Student: Which surface of the target does this nanobody cover? The target is a bacterial YCII-related domain-containing protein: MKKYIFITPEGNTTAPNGDEVENMQVIGIVEEVADENEALKKLLLENDWIFDTEFNIAEFICHEII

The starting binder is: QVQLVESGGGVVQPGRSLRLSCAASGFTFPLLPMGWYRQAPGKQRELVASISPFDIRINYADSVKGRFTISRDNSKNTMYLQMNSLKPEDTAVYYCARSKRGARLTSEEFGYWGQGTQVTVSS

Predicted starting complex, target first:
Amino acid sequence: MKKYIFITPEGNTTAPNGDEVENMQVIGIVEEVADENEALKKLLLENDWIFDTEFNIAEFICHEII
Amino acid sequence: QVQLVESGGGVVQPGRSLRLSCAASGFTFPLLPMGWYRQAPGKQRELVASISPFDIRINYADSVKGRFTISRDNSKNTMYLQMNSLKPEDTAVYYCARSKRGARLTSEEFGYWGQGTQVTVSS
């Protein structure tokens, strides 16, 4: 079983003070999955808020981590 | 290039059922939201149903809740709309749609459409 991090290079996020910022953003981390496809499914199941954003899921960058 | 091909439309009596299909190609994985729109004569196109990747979120217009069911078979890149208890007001051209870029399931997120399939409900 593997661990993955998902990040995005595009789009804005809202800082706690309400300001919009552009940067590389961490979407989330998923653990105990077999591969990247299972990781993406788990990410979306665990992070339902993604569906309320303008993020393009096809632009997510997936990295295996230790 | 994105291609969306609808099928399954026809003429039916009120109370009957139809199942629409949308064959999708030109993009990898059904990682983007998809949906069904309809446009009745003299009306604006409206979002009827939408579905997220992995079928995690599903939305319906209030006018079709409980009667229509959206689904898809990701292994075949095919989306379906099961339409039960059809009414004359369901008469429209039905379009398969794919999200432009975003993750949202709202009507403004859809920007690729098929040719449409006519559904006519009349006695």

Tutor: It covers a helical patch around target L40, L44, L45 and F51, the acidic D48 and D52, and the loop from T53 to N56. The binder's CDR2 loop lies on the helical patch, and its CDR3 runs along the target loop. Numbering is sequential along each chain, without an antibody scheme, and swaps always refer to the binder. All structures and binding outcomes here are computed estimates, and none has been measured.

Student: In the first trial, how does L32→V + R104→S fare against the starting design?

Tutor: It is predicted to fare better and becomes the current lead. Binder position 32, in CDR1, loses a faint contact with target N56. Binder R104 packs against target D52, T53 and E54 and forms a salt bridge with E54, whereas serine only brushes target F51 and T53. Meanwhile, binder F54 reaches target N37, and binder A103 gains a backbone hydrogen bond with target T53. This trial alone cannot credit either swap.

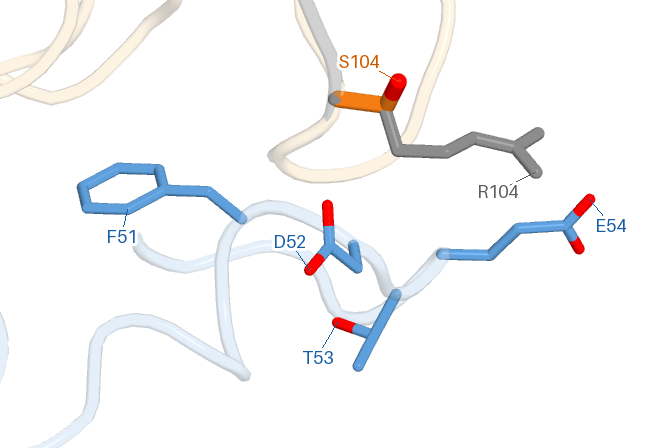
R104→S beside target F51, D52, T53 and E54, with the old side chain gray, the new one orange and target residues blue. Only one of the repeated predictions is pictured each time, with dashes for its possible hydrogen bonds; the text follows the consensus of the predictions, so the two can differ.

Student: True or false: S52→D + F54→S would boost affinity.

Tutor: False; predicted affinity drops sharply. In the current lead, binder S52 rests on target F51, and binder F54 on target N37, L40, K41 and L44. The variant has no reliable pose. Losing the ring or putting a charge against a nonpolar surface could each be responsible.

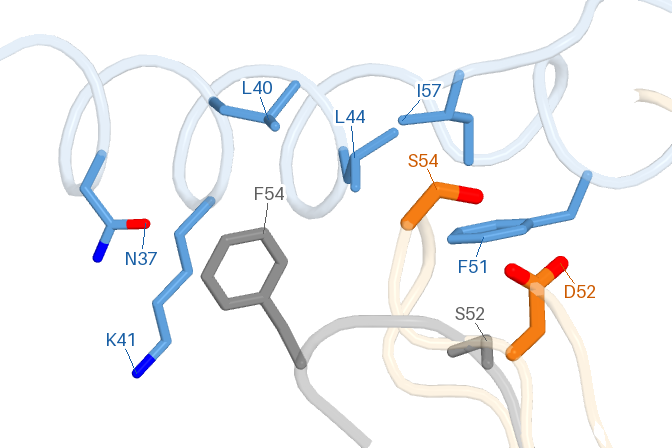
S52→D + F54→S laid onto the earlier design's pose, near target L40, K41, L44 and F51.

Student: How would G102→M change engagement with the target?

Tutor: It greatly weakens modelled engagement. Binder G102 skims the target loop from T53 to N56, and with methionine no convincing complex emerges. There may be no room for a large side chain.

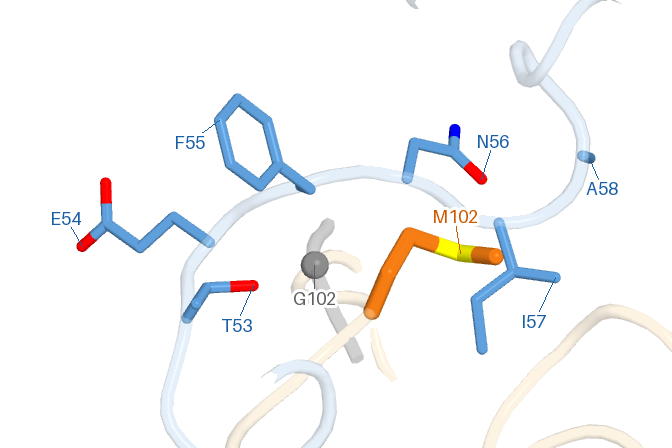
G102→M laid onto the earlier design's pose, beside target T53 through A58.

Student: Would F54→R outcompete the current lead?

Tutor: No, it is expected to lose badly, and its placement is uncertain. Arginine is large, but its charge probably suits neither target L40 and L44 nor the positive K41.

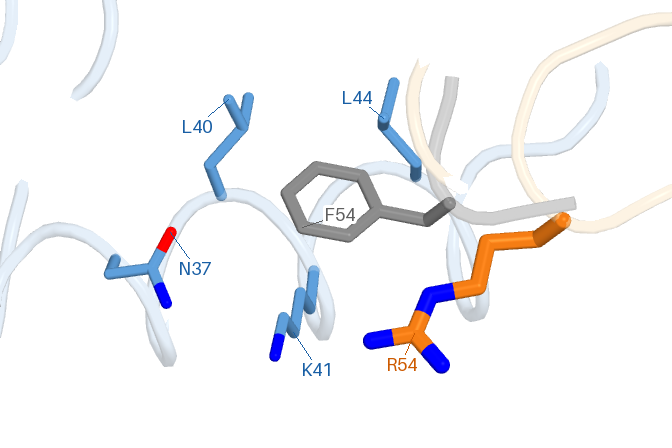
F54→R with target N37, L40, K41 and L44.

Student: Does F54→V make this a weaker binder?

Tutor: Yes, far weaker by prediction, with no dependable pose. Valine is nonpolar, but presumably too short to cover the target helix from N37 to L44 as the ring does.

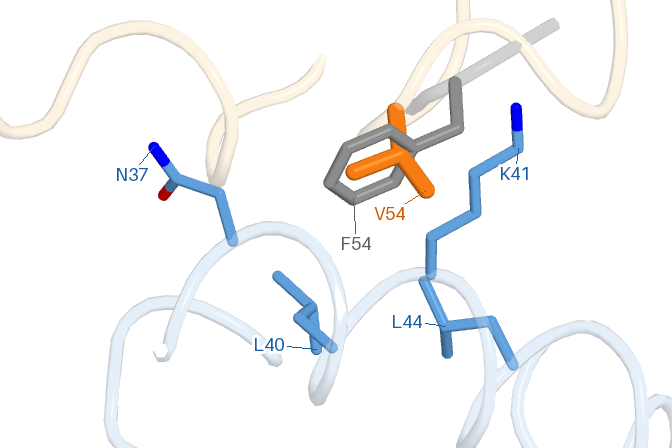
F54→V beside target N37, L40, K41 and L44.

Student: How does S104→R fare?

Tutor: It is predicted to fare better and becomes the current lead. Where serine hardly reaches the target, arginine packs against target D52 and T53, hydrogen-bonds to the D52 backbone and restores the salt bridge with E54. A close approach of like charges, binder E109 and target E54, also disappears. Only L32→V now separates this design from the start, so that swap helps by itself, though its contacts do not show why.

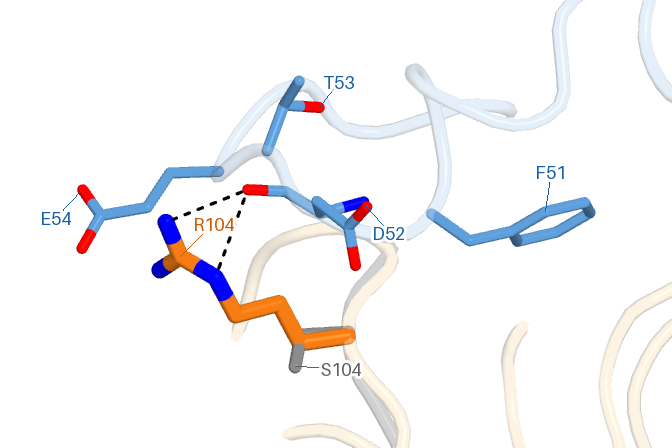
S104→R with target F51, D52, T53 and E54.

Student: True or false: F54→T would raise affinity.

Tutor: False; computed affinity falls steeply, and the binder cannot be placed with confidence. Small, polar threonine seems a poor substitute for a ring lying on target L40 and L44.

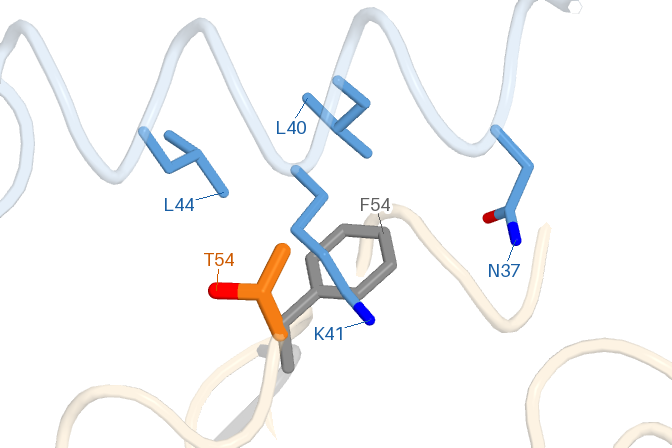
F54→T near target N37, L40, K41 and L44.

Student: What would G102→R do to engagement?

Tutor: It is predicted to weaken it severely. In the current lead, the backbone of binder G102 hydrogen-bonds to target N56, while arginine merely grazes target E54 and F55. Binder A103 loses target F51 and its bond to T53, and binder F54 loses target N37. The added bulk may push CDR3 out of place.

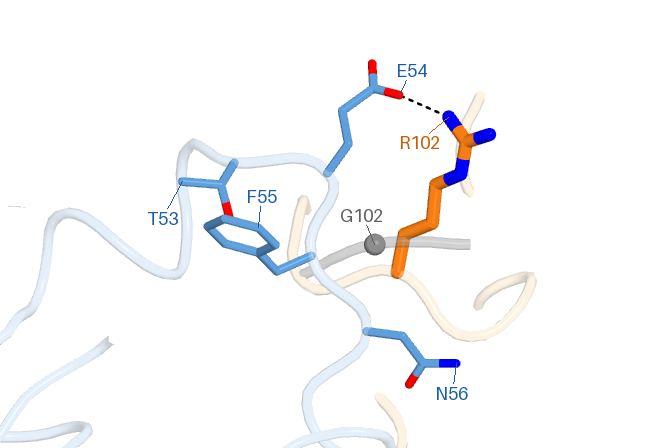
G102→R beside target T53, E54, F55 and N56.

Student: Would L31→I + R101→G outcompete the current lead?

Tutor: No, it is expected to lose. Either residue at binder position 31 touches target A58. Binder R101, however, pairs with target E54, and glycine keeps only light contacts there. Binder G102 loses its bond to target N56, binder A103 leaves target F51, and binder E109 nears target E54 again, although binder R104 gains a backbone bond with target T53. Removing R101 is the likelier cause, but it is not isolated.

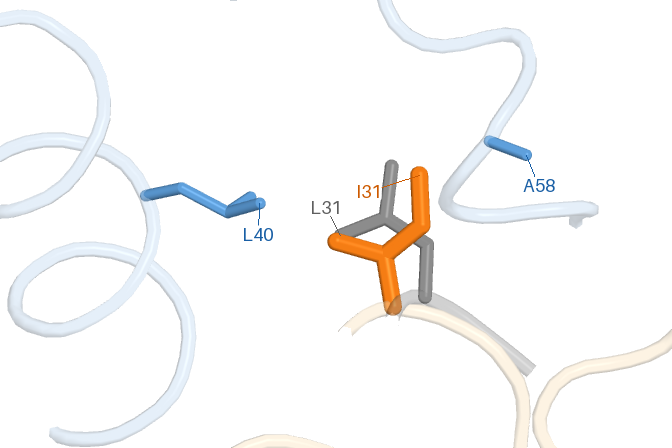
L31→I with target L40 and A58.

Student: Is the binder weaker with A103→S + G111→L?

Tutor: Yes, it is modelled as weaker. Binder A103 nestles against target I50, F51 and I57, with backbone bonds to T53 and F55. Serine adds a hydrogen bond to the target F55 backbone but loses I50, I57 and the T53 bond. Binder position 111 makes no lasting contact either way, so I suspect the hydroxyl in a nonpolar niche.

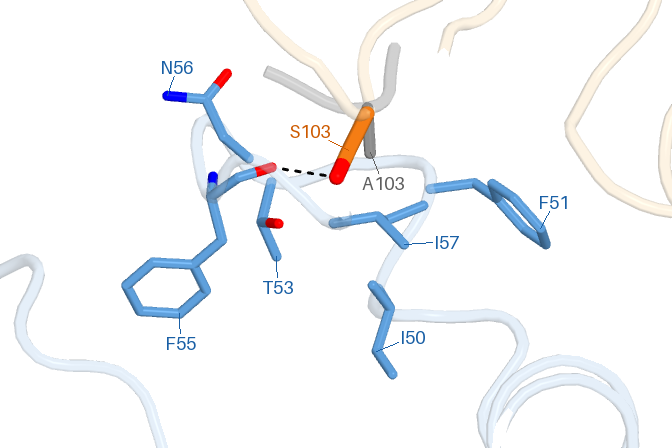
A103→S among target I50, F51, T53, F55 and I57.

Student: How does I56→T fare against the current lead?

Tutor: Far worse, by prediction. Binder I56 spans target L44, L45 and F51, while threonine keeps the leucines and loses F51. Bridging this hydrophobic patch appears to need the longer, nonpolar side chain.

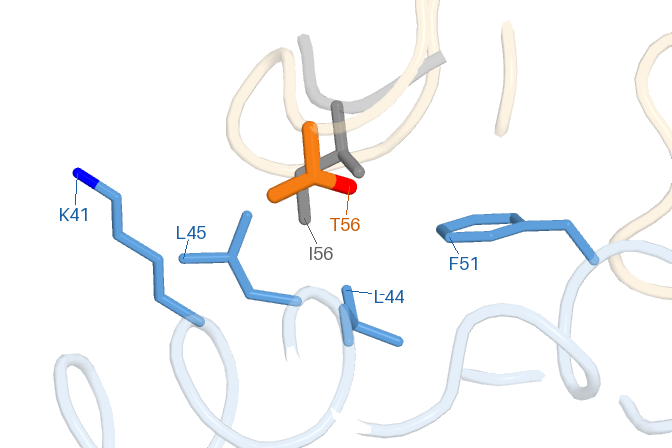
I56→T with target K41, L44, L45 and F51.

Student: True or false: A103→K + R104→V would boost affinity.

Tutor: False; predicted affinity goes far down. Lysine forms a salt bridge with target E54 but gives up alanine's nonpolar packing and backbone bonds. Valine keeps none of arginine's contacts with target D52, T53 and E54. The new charge pair apparently cannot replace that close fit.

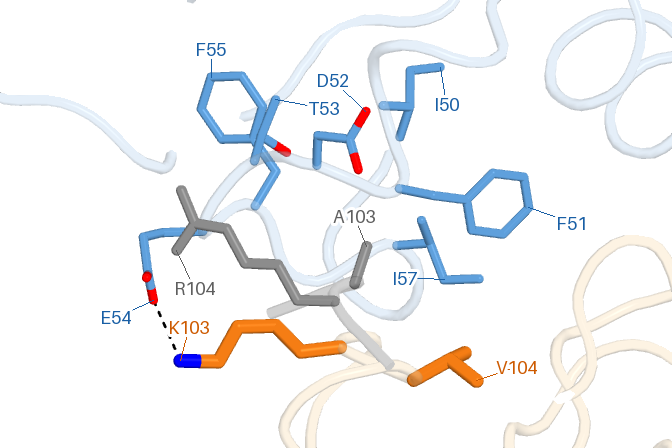
A103→K + R104→V beside target I50 through F55, and I57.

Student: How would G102→F change engagement?

Tutor: Modelled engagement becomes much weaker, with no trustworthy pose. As with methionine and arginine, bulk probably obstructs the close approach that lets glycine bond to target N56.

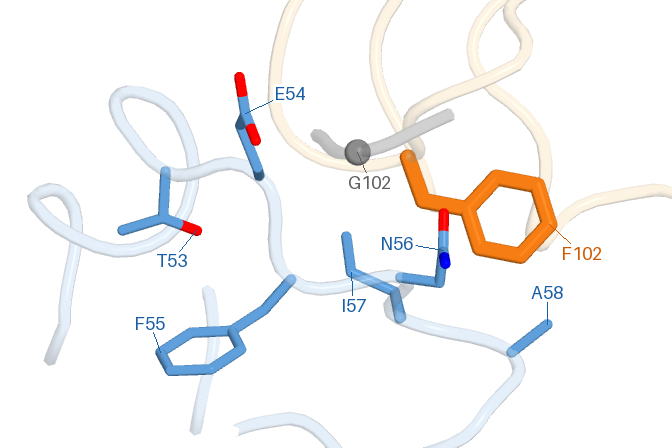
G102→F laid onto the earlier design's pose, near target T53 through A58.

Student: Would R57→W + R101→V outcompete the current lead?

Tutor: No, it is expected to lose by a wide margin. Tryptophan stays on target F51 but drops the salt bridges with D48 and D52. Valine touches target E54 and N56 without pairing charges. Other contacts shift too: binder R104 reaches target D48 and F51, binder P53 trades target I57 for F51, and binder G102 and A103 lose target N56 and I50 respectively. Either swap could contribute.

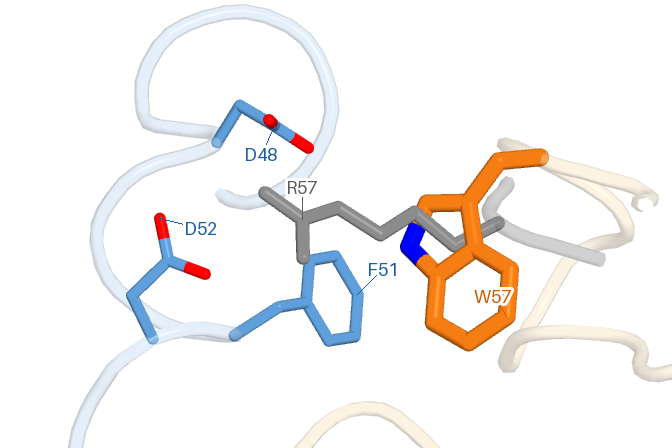
R57→W with target D48, F51 and D52.

Student: Does A103→S + S107→T weaken binding?

Tutor: Yes, predicted binding is weaker. This time serine keeps the backbone bonds and again adds a bond to target F55, but it still loses target I50. Binder position 107 has no stable contact before or after. Both serine variants falling behind points toward A103→S, though each carries another swap.

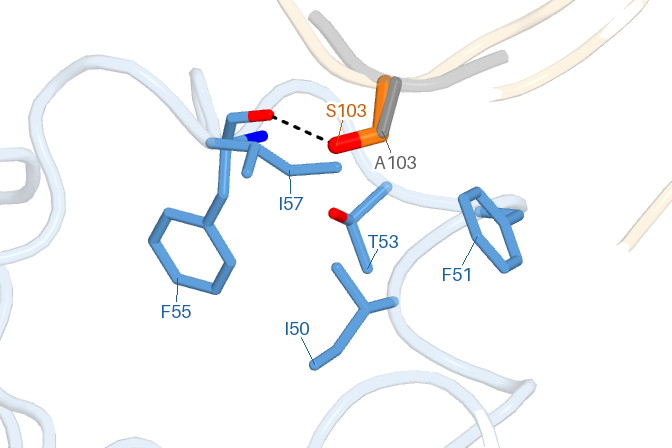
A103→S near target I50, F51, T53, F55 and I57.

Student: How does P53→M + A103→F fare?

Tutor: Much worse in the predictions, which give no reliable arrangement. Binder P53 and A103 both lie against target I57 in the current lead. Larger residues may crowd that spot, and losing proline may also loosen CDR2.

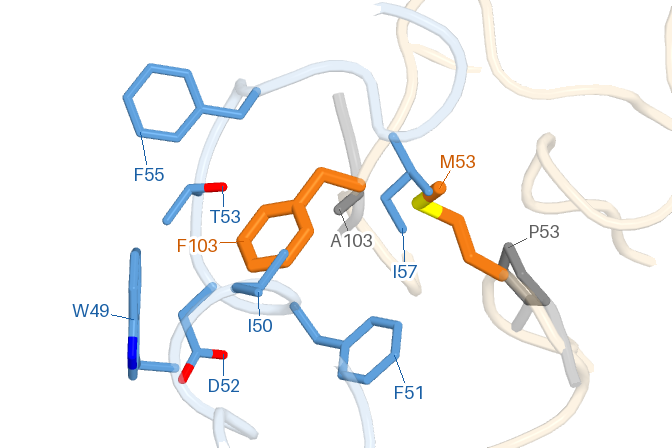
P53→M + A103→F laid onto the earlier design's pose, near target I50, F51, F55 and I57.

Student: True or false: F54→L + G102→N would increase affinity.

Tutor: False; expected affinity falls a long way, and no credible pose remains. The swaps remove both the ring on the target helix and the glycine beside target N56. Both positions are sensitive in other trials, so the blame cannot be divided.

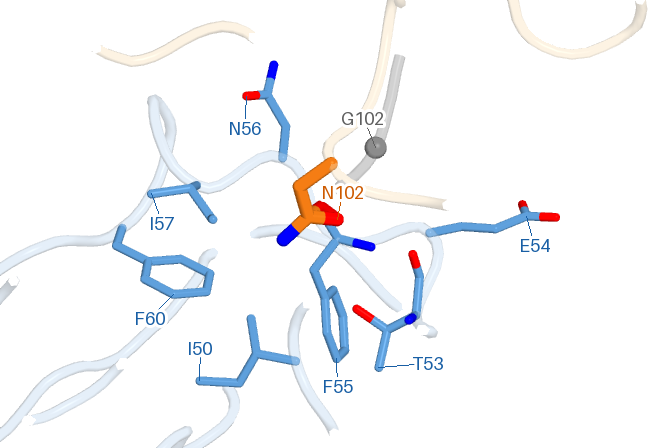
G102→N beside target T53, E54, F55, N56 and I57.

Student: How would R57→L change engagement?

Tutor: It leaves predicted engagement about unchanged, and the current lead stays. Leucine loses the salt bridges with target D48 and D52 but still lies against F51. That suggests the packing matters more here, perhaps because exposed charges are nearly as well satisfied by water.

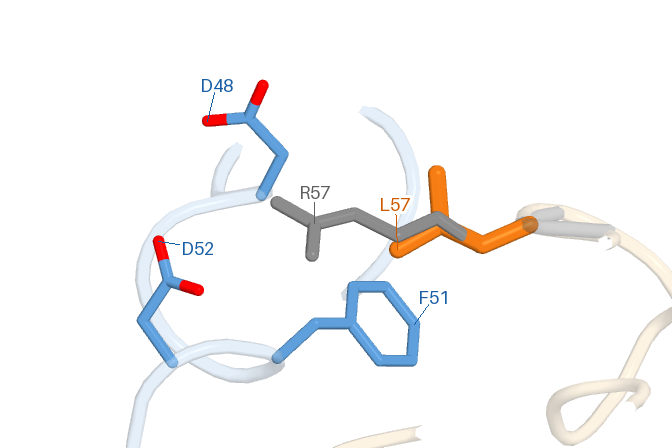
R57→L beside target D48, F51 and D52.

Student: Would V32→Y + D55→E outcompete the current lead?

Tutor: Yes, the predictions suggest it would, and both swaps are kept. Tyrosine reaches target A58, where valine has no lasting contact, and binder position 55 has no stable contact either way. Binder R57 gains a hydrogen bond to the target D48 backbone and binder R101 a salt bridge with target E10, while binder G102 loses its bond to target N56. The added packing is a plausible cause, but neither swap is isolated.

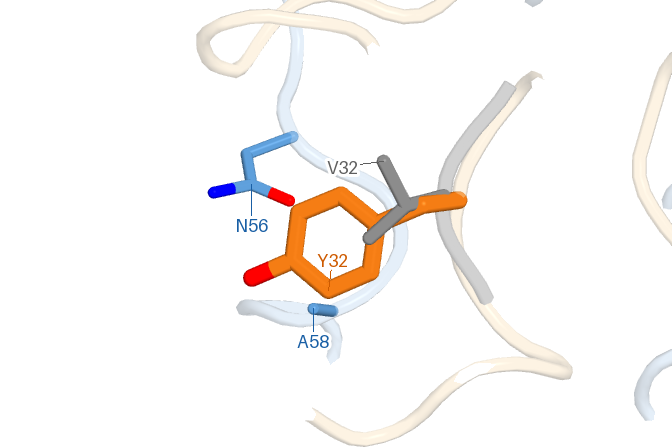
V32→Y with target N56 and A58.

Student: Which design is best overall?

Tutor: That one, which differs from the start by L32→Y + D55→E. It is predicted to bind far better than the start, with moderate confidence in its modelled interface. Its sequence is: QVQLVESGGGVVQPGRSLRLSCAASGFTFPLYPMGWYRQAPGKQRELVASISPFEIRINYADSVKGRFTISRDNSKNTMYLQMNSLKPEDTAVYYCARSKRGARLTSEEFGYWGQGTQVTVSS

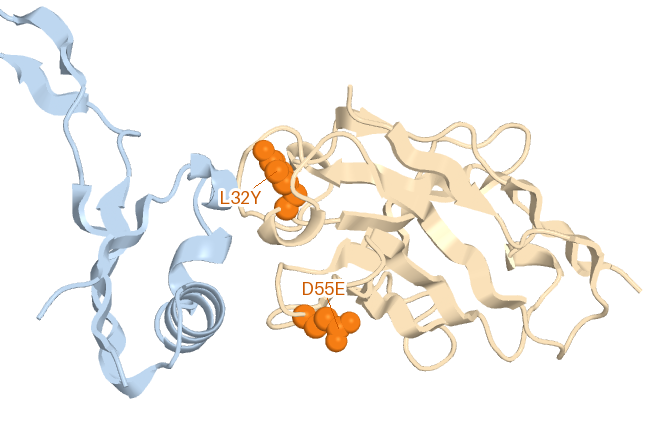
The whole final complex, with the target pale blue, the binder pale orange and the changed binder side chains Y32 and E55 as orange spheres.

Student: So what does this target want from a binder?

Tutor: The predictions favor hydrophobic cover for the helical patch: an aromatic binder F54 on target L40, K41 and L44, and a nonpolar binder I56 reaching target L44, L45 and F51. Along the target loop they favor small residues, with binder G102 allowing a close approach and binder A103 combining snug packing with backbone hydrogen bonds. They also favor arginine at binder 104, and probably 101, near the target's acidic residues. Binder position 57 accepts arginine or leucine against target F51, and tyrosine at binder 32 may usefully extend the interface to target A58.

On the binder, they argue against small or charged residues at 54, a shorter polar residue at 56, bulk at 102 and, less certainly, polar or large side chains at 103.